The binder covered a mostly helical surface of a bacterial BlaI/MecI/CopY family transcriptional regulator. Threonines, a glycine, a leucine and an isoleucine lay there beside positively charged arginines, with a loop and a short stretch of strand completing the site.

Target sequence: MRKPRVPPRPPSGFSRRERQIMDIVYRLGTATAADIHARMSDPPTYTTVRGLLRILVNKNHLVVRSDGARFVYHPRTPRRHAGTSTLAHVIRTFFDGSAASAMAALLGSADLELSRSELQRISSMIKRARAKAERT

The starting binder, a nanobody of 120 residues: EVQLVESGGGLVQAGGSLRLSCAASGFTVSKYFMTWYRQAPGKEREWVAAILEDGSTYYADSVKGRFTISRDNSKNTVYLQMNSLKPEDTAVYYCNVIVFLRGGWEYDYWGQGTQVTVSS

The predicted pose of the binder on its target:
Amino acid sequence: MRKPRVPPRPPSGFSRRERQIMDIVYRLGTATAADIHARMSDPPTYTTVRGLLRILVNKNHLVVRSDGARFVYHPRTPRRHAGTSTLAHVIRTFFDGSAASAMAALLGSADLELSRSELQRISSMIKRARAKAERT
Amino acid sequence: EVQLVESGGGLVQAGGSLRLSCAASGFTVSKYFMTWYRQAPGKEREWVAAILEDGSTYYADSVKGRFTISRDNSKNTVYLQMNSLKPEDTAVYYCNVIVFLRGGWEYDYWGQGTQVTVSS
Repeated sequence: MRKPRVPPRPPSGFSRRERQIMDIVYRLGTATAADIHARMSDPPTYTTVRGLLRILVNKNHLVVRSDGARFVYHPRTPRRHAGTSTLAHVIRTFFDGSAASAMAALLGSADLELSRSELQRISSMIKRARAKAERT
Repeated sequence: EVQLVESGGGLVQAGGSLRLSCAASGFTVSKYFMTWYRQAPGKEREWVAAILEDGSTYYADSVKGRFTISRDNSKNTVYLQMNSLKPEDTAVYYCNVIVFLRGGWEYDYWGQGTQVTVSS
């Protein structure tokens, strides 16, 4: 099985409308154009949504399939991978590439409360990561 | 009858500019999804740019920042302004309109194309 290459930089060229559509499709997993249009805030016309879907397919962000009766769209990049790429962009842009700075901001946030079990889980993951890094 | 006629192609030196025109008849360009594609010899046709009915524009990465799609509704014409041209931009350029149908089906029309040749 071929491993995917390191993903390119997070797309900085997504329009607001393209981002809306991608978020909806990631939430739904698979979606028709009608499903997407119905869920867009301040929606454009249906024809514009169809055009945006064609654009996103042309850019290799969406895959379209026919089920015989209708066309359904799903993301080309799996949800987990897209989430990781987005996180890397946030760290690069707002934390000067420092994962430690991003983690400190997250842990110090008044709006985010981590449970004792979550903190213990994070601590264990850090210990495991340090042990792995020392073996290399 | 739906017709698309491209013009404005030609020979230009690298770094130069050209403006392509796509004159449409049989429909109103501002109501449809209009695109430019190109095809170099021995290669598959590739998407270049699009203008949606709401006037928003989108570009392939290879041309973003250099090409601009626009339309003039009074002339029922779509344009492709091509700046900072490179030899790899050499291709036949096609105008295309897509009619979106229910269920995700599409129906489209193509022009005959206009040749763009960029010399070094």

All structures and binding effects described here were computed, not measured, and experiments might disagree with them. Residues are numbered sequentially along each chain, not by an antibody scheme. Each round made replacements in the baseline, the best design up to that point.

## Round 1: G103N

In summary, G103N was predicted to be a neutral change. In the binder's CDR3 loop, Gly103 had formed a backbone-to-backbone hydrogen bond with target Phe71, whereas asparagine only brushed target Ala69. That bond therefore seemed dispensable. The starting design remained the baseline.

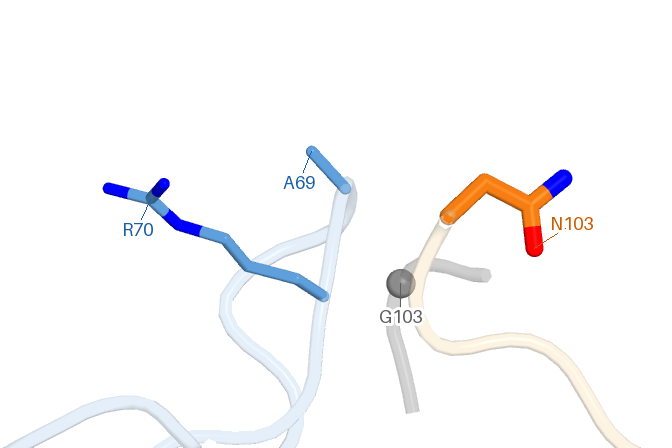
G103N beside target Ala69 and Arg70, with the old side chain gray, the new one orange and the target's residues blue. Throughout, dashed lines are the polar contacts of just the one model drawn; only those that persist from model to model count as bonds in the text.

## Round 2: Y58L/G104S

With Y58L/G104S, the binder was predicted to bind far less tightly. Its CDR2 residue Tyr58 had hydrogen-bonded to target Ser15 and rested against target Glu18, Leu52 and Ile55, while its Gly104 backbone had bonded to target Arg50. The variant could not be placed reliably and was dropped. Losing a ring well suited to this partly polar, partly hydrophobic patch was a plausible cause, but neither replacement was tested alone.

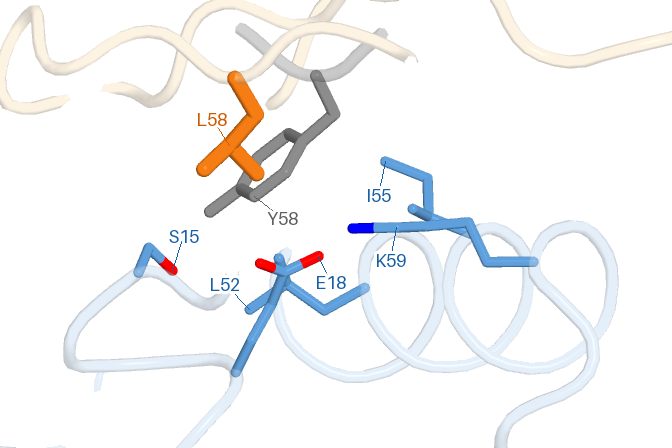
Y58L with target Ser15, Glu18, Leu52, Ile55 and Lys59.

## Round 3: E53Q/D54L/Y58N

The CDR2 replacements E53Q/D54L/Y58N seemed to hurt predicted binding badly. Binder Glu53 had hydrogen-bonded to target Thr45, and binder Asp54 had grazed target Thr48. The variant removed both negative charges along with the aromatic ring at position 58. No dependable complex emerged to show which loss mattered, and the baseline stood.

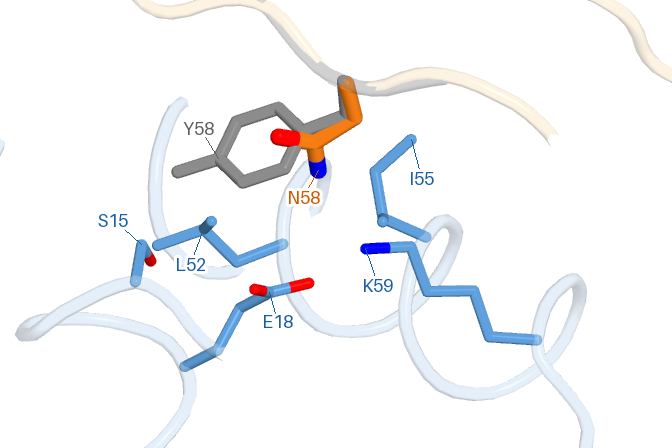
Y58N, laid onto the earlier design's pose, near target Ser15, Glu18, Leu52 and Ile55.

## Round 4: L101W

The modelled grip of the L101W variant loosened. In CDR3, Leu101 had hydrogen-bonded through its backbone to target Arg50, but tryptophan found no lasting partner. Binder Gly103 and Trp105 also lost their hold on target Phe71, and Trp105 its backbone bond to target Arg50. The bulky ring may have disturbed the loop's shape, and it was not kept.

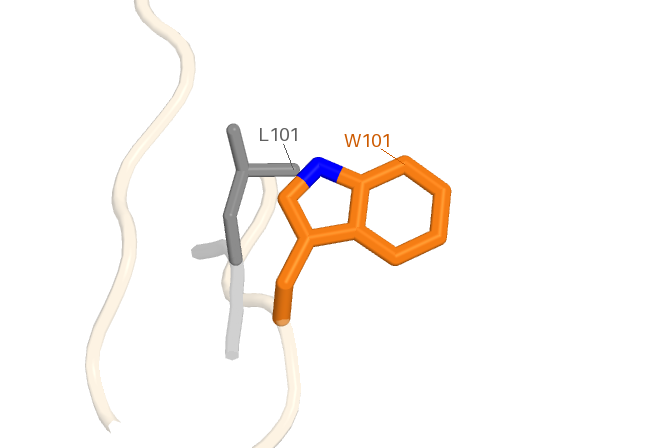
L101W, with no target residue near enough to be drawn.

## Round 5: E106N

E106N amounted to a predicted setback. In CDR3, Glu106 had formed a salt bridge with target Arg54, and neutral asparagine offered only a hydrogen bond in its place. Binder Gly104 also lost its backbone bond to target Arg50. A negative charge apparently suited this arginine-rich patch, so glutamate stayed.

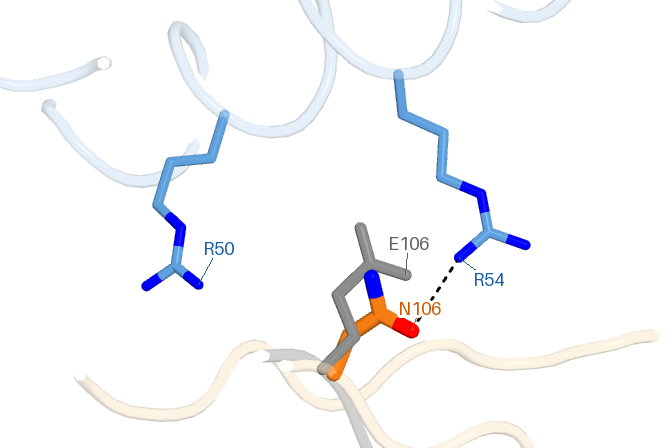
E106N with target Arg50 and Arg54.

## Round 6: I98V

With I98V, the binder was predicted to bind more tightly. Its CDR3 residue Ile98 had made no consistent contact, whereas valine, shorter by a carbon, settled against target Arg54. The smaller side chain may have let the arginine fit more closely. Although binder Glu53 no longer pressed against target Thr45, I98V entered the baseline.

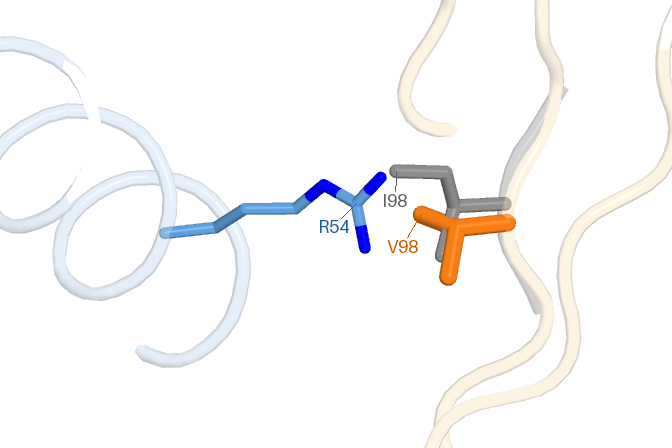
I98V with target Arg54.

## Round 7: G104L

G104L seemed to hurt computed binding. The binder traded glycine's backbone bond to target Arg50 for leucine contacts with target Ser66, Ala69, Arg70 and Phe71. Meanwhile, target Arg54 lost its contact with binder Phe33 and its hydrogen bond with framework Tyr37, and binder Gly103 let go of target Phe71. The added contact apparently did not repay these losses, and the variant was discarded.

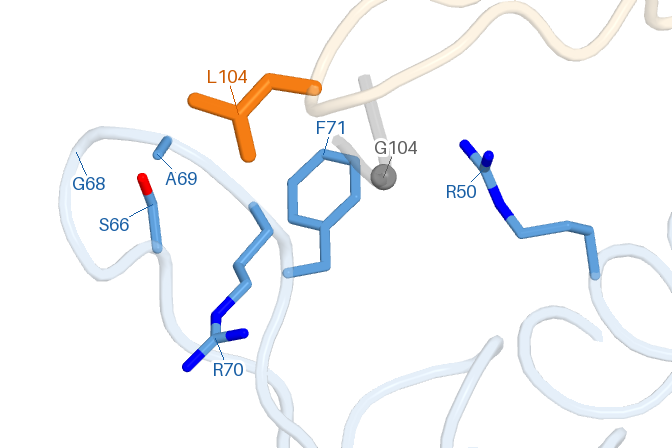
G104L among target Arg50, Ser66, Ala69, Arg70 and Phe71.

## Round 8: F33L/G104N

The predicted grip of the F33L/G104N variant neither tightened nor loosened appreciably. In CDR1, Leu33 kept phenylalanine's contacts with target Gly51 and Ile55 but not Arg54. Binder Asn104 hydrogen-bonded to the backbone of target Arg70 and Phe71, replacing glycine's bond to target Arg50. Binder Leu52 gained contact with target Gly51 and Ile55, while binder Gly103 and Trp105 parted from target Phe71. Gains and losses may have cancelled, and the baseline was unchanged.

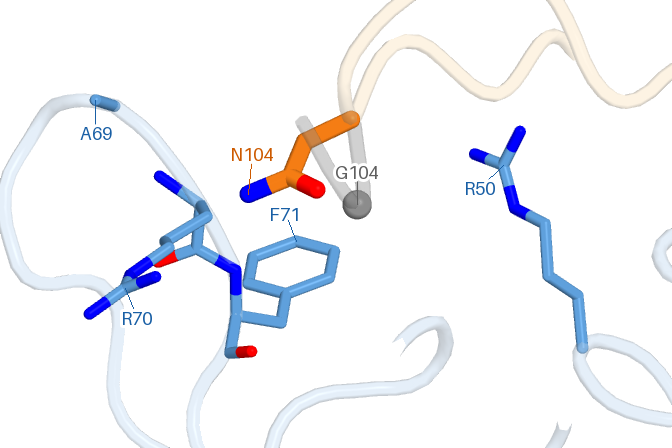
G104N with target Arg50, Ala69, Arg70 and Phe71.

## Round 9: L52M/D54N

The prediction for L52M/D54N was a setback. In CDR2, Leu52 had rested on target Thr48 and Leu52, and methionine shifted to target Gly51 and Leu52. Binder position 54 skimmed target Thr48 both before and after. Either the altered packing or the lost charge could have been responsible, and neither replacement was retained.

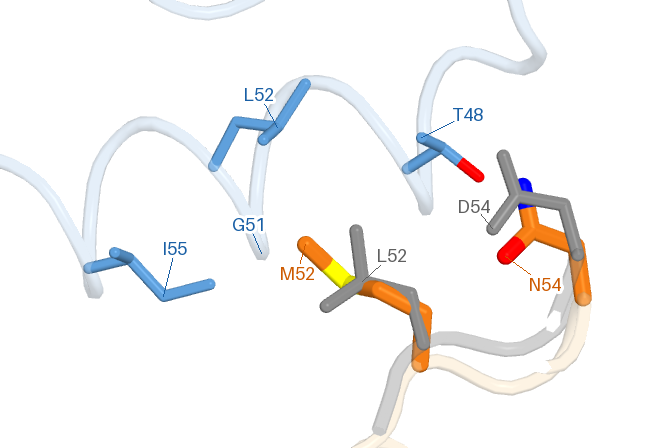
L52M/D54N with target Thr48, Gly51, Leu52 and Ile55.

## Round 10: F33V/E53D/G103D

With F33V/E53D/G103D, the binder was expected to bind more tightly. Its Asp53 kept glutamate's hydrogen bond to target Thr45 and added bonds to the side chain and backbone of target Thr48, suggesting that the shorter acid fitted these threonines better. Binder Asp103 preserved the backbone bond to target Phe71 and leaned on target Arg70. Binder Val33 gave up target Arg54 and Ile55, touching only Gly51.

Elsewhere, binder Tyr58 and Asn96 gained hydrogen bonds to target Ser15 and Arg54, respectively. No replacement could be credited individually, and all three joined the baseline.

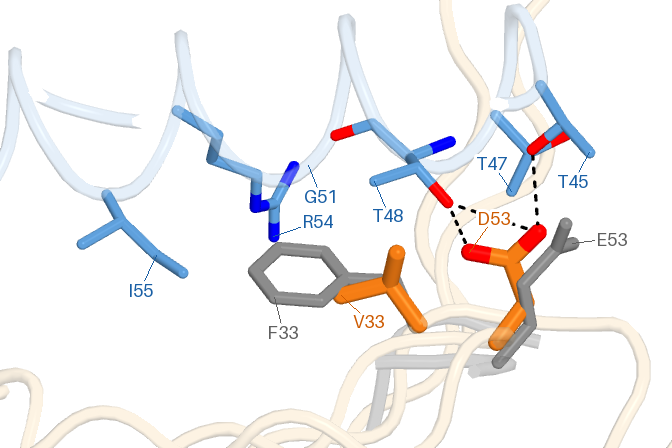
F33V/E53D with target Thr45, Thr47, Thr48, Gly51, Arg54 and Ile55.

## Round 11: D108R

D108R seemed to hurt predicted binding severely. In CDR3, Asp108 had formed a salt bridge with target Arg54, and the replacement put a positive charge beside that same arginine. Binder Phe100 also lost contact with it. Turning attraction into repulsion was the likely cause, so aspartate stayed.

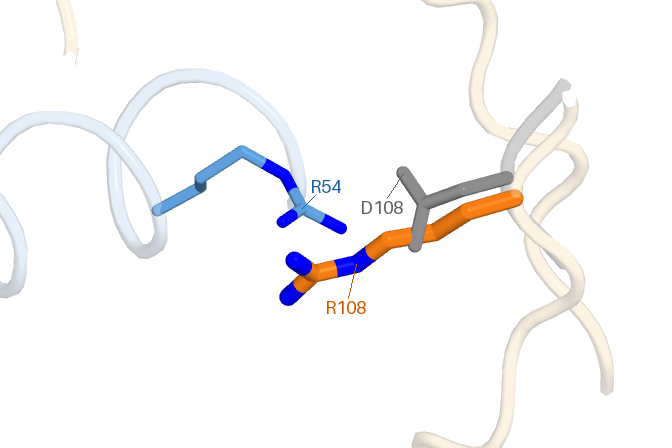
D108R with target Arg54.

## Round 12: D53G/F100T/D108W

The computed grip of the D53G/F100T/D108W variant loosened sharply. The binder lost the acid that bonded to the target's threonines, the acid paired with target Arg54, and the CDR3 ring that covered target Thr47, Arg50, Gly51 and Arg54. Its position on the target became uncertain, and the effects could not be separated. The baseline held.

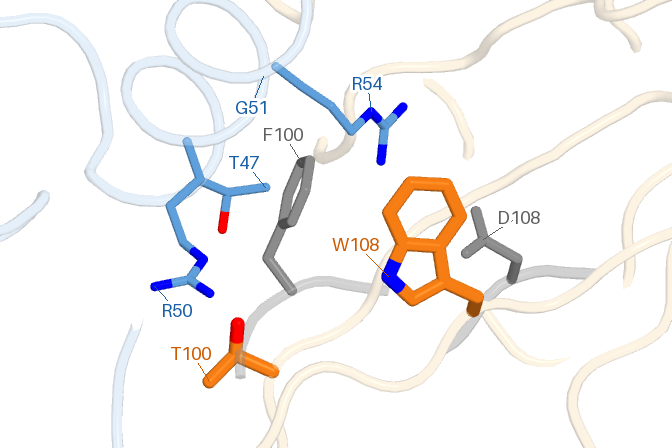
F100T/D108W with target Thr47, Arg50, Gly51 and Arg54.

## Round 13: F100E/G104Y

Overall, F100E/G104Y was a large predicted setback. Binder Glu100 made a salt bridge with target Arg50 but gave up phenylalanine's broad coverage of the helix. Binder Tyr104 merely grazed target Ala69 and Arg70. Binder positions 101 and 104 lost their backbone bonds to target Arg50, and binder Tyr37 and Asn96 their hydrogen bonds to target Arg54. A new charge pair apparently could not compensate, and both replacements were dropped.

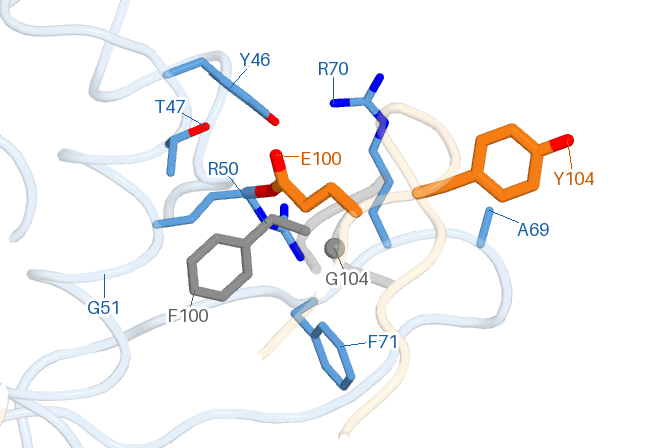
F100E/G104Y with target Thr47, Arg50, Gly51, Ala69 and Arg70.

## Round 14: V33T/Y58F/Y59A

With V33T/Y58F/Y59A, the modelled binder held on far less tightly. Its Phe58, lacking tyrosine's hydroxyl, still met target Leu52 and Ile55 but no longer Ser15 or Glu18. Binder Thr33 scarcely reached target Gly51, and binder Ala59 lost tyrosine's faint contact with target Lys59. Binder Trp47 and Ala50 also came away from target Ile55. The hydroxyl may have mattered, but its effect was not isolated, and nothing was carried forward.

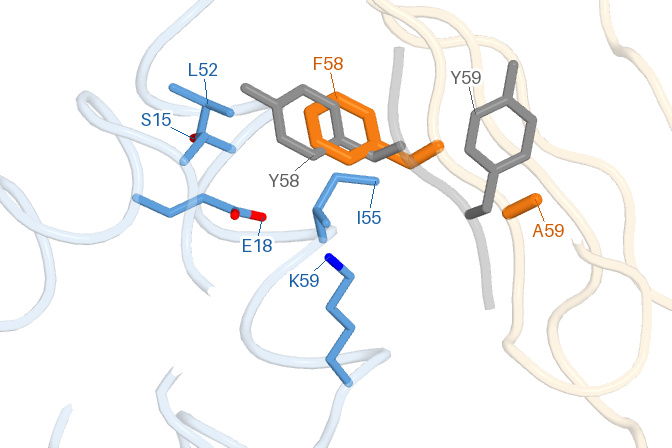
Y58F/Y59A with target Ser15, Glu18, Leu52, Ile55 and Lys59.

## Round 15: Y58K

Y58K seemed to hurt modelled binding greatly. No trustworthy arrangement of the complex was found, but this lone replacement tied the loss to binder position 58. Despite the nearby target Glu18, a flexible, charged lysine probably could not substitute for a ring lying on target Leu52 and Ile55. Tyrosine stayed.

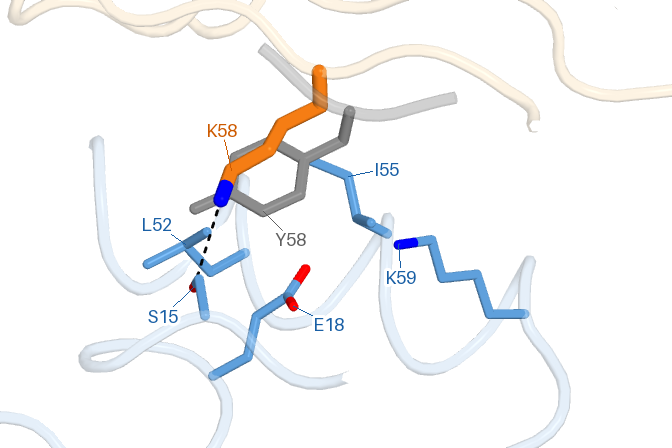
Y58K with target Ser15, Glu18, Leu52, Ile55 and Lys59.

## Round 16: L101I/W105F

The predicted grip of the L101I/W105F variant tightened. Binder Ile101 made no persistent contact, and binder Phe105 only brushed target Arg50 and Phe71. Backbone bonding to target Arg50 passed from binder positions 101, 104 and 105 to binder Arg102. Binder Asp103 gained a hydrogen bond to target Tyr46, and binder Glu106 came against target Phe71. The benefit may thus have been indirect, through a rearranged CDR3. Both replacements were kept.

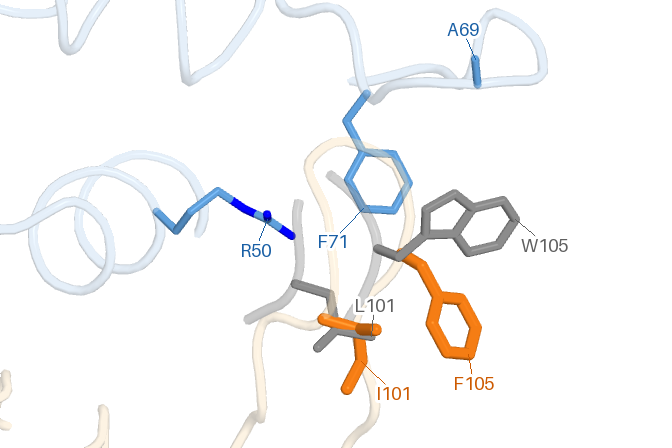
L101I/W105F with target Arg50, Ala69 and Phe71.

## What the predictions favored

The best design carried F33V/E53D/I98V/L101I/G103D/W105F. It was predicted to bind far better than the starting nanobody, and its interface was modelled with confidence.

Final sequence: EVQLVESGGGLVQAGGSLRLSCAASGFTVSKYVMTWYRQAPGKEREWVAAILDDGSTYYADSVKGRFTISRDNSKNTVYLQMNSLKPEDTAVYYCNVVVFIRDGFEYDYWGQGTQVTVSS

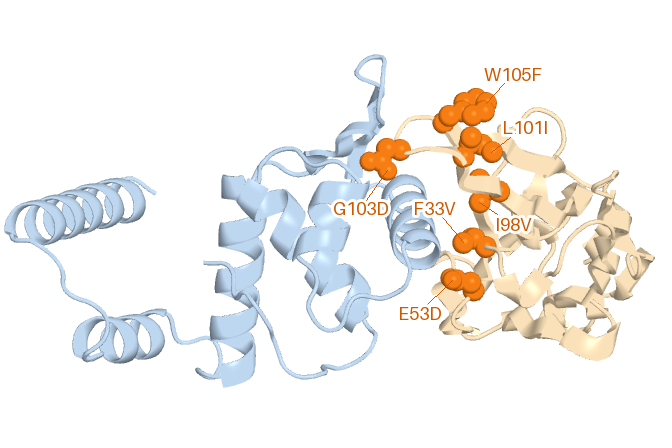
The whole final complex, with the target pale blue, the binder pale orange and side chains that differ from the start as orange spheres.

The predictions favored a binder that covered the target's helix with aromatic and hydrophobic side chains. Binder Phe100 lay over target Thr47, Arg50, Gly51 and Arg54, binder Tyr58 and Leu52 over target Leu52 and Ile55, and framework Trp47 over target Ile55, Asn58 and Lys59. A compact valine at binder position 98 suited target Arg54.

Around that core, the predictions favored acids. Binder Glu106 paired with target Arg50 and Arg54, and binder Asp108 with target Arg54, which also hydrogen-bonded to framework Tyr37. Binder Asp53 engaged the target's threonines and binder Asp103 reached target Tyr46, Arg70 and Phe71, although neither aspartate was introduced alone.

On the binder, the predictions argued against neutralizing Glu106, reversing the charge at 108, or placing tryptophan at 101 or leucine at 104. Every variant that replaced Tyr58 or Phe100 also fared far worse, though most carried other replacements too.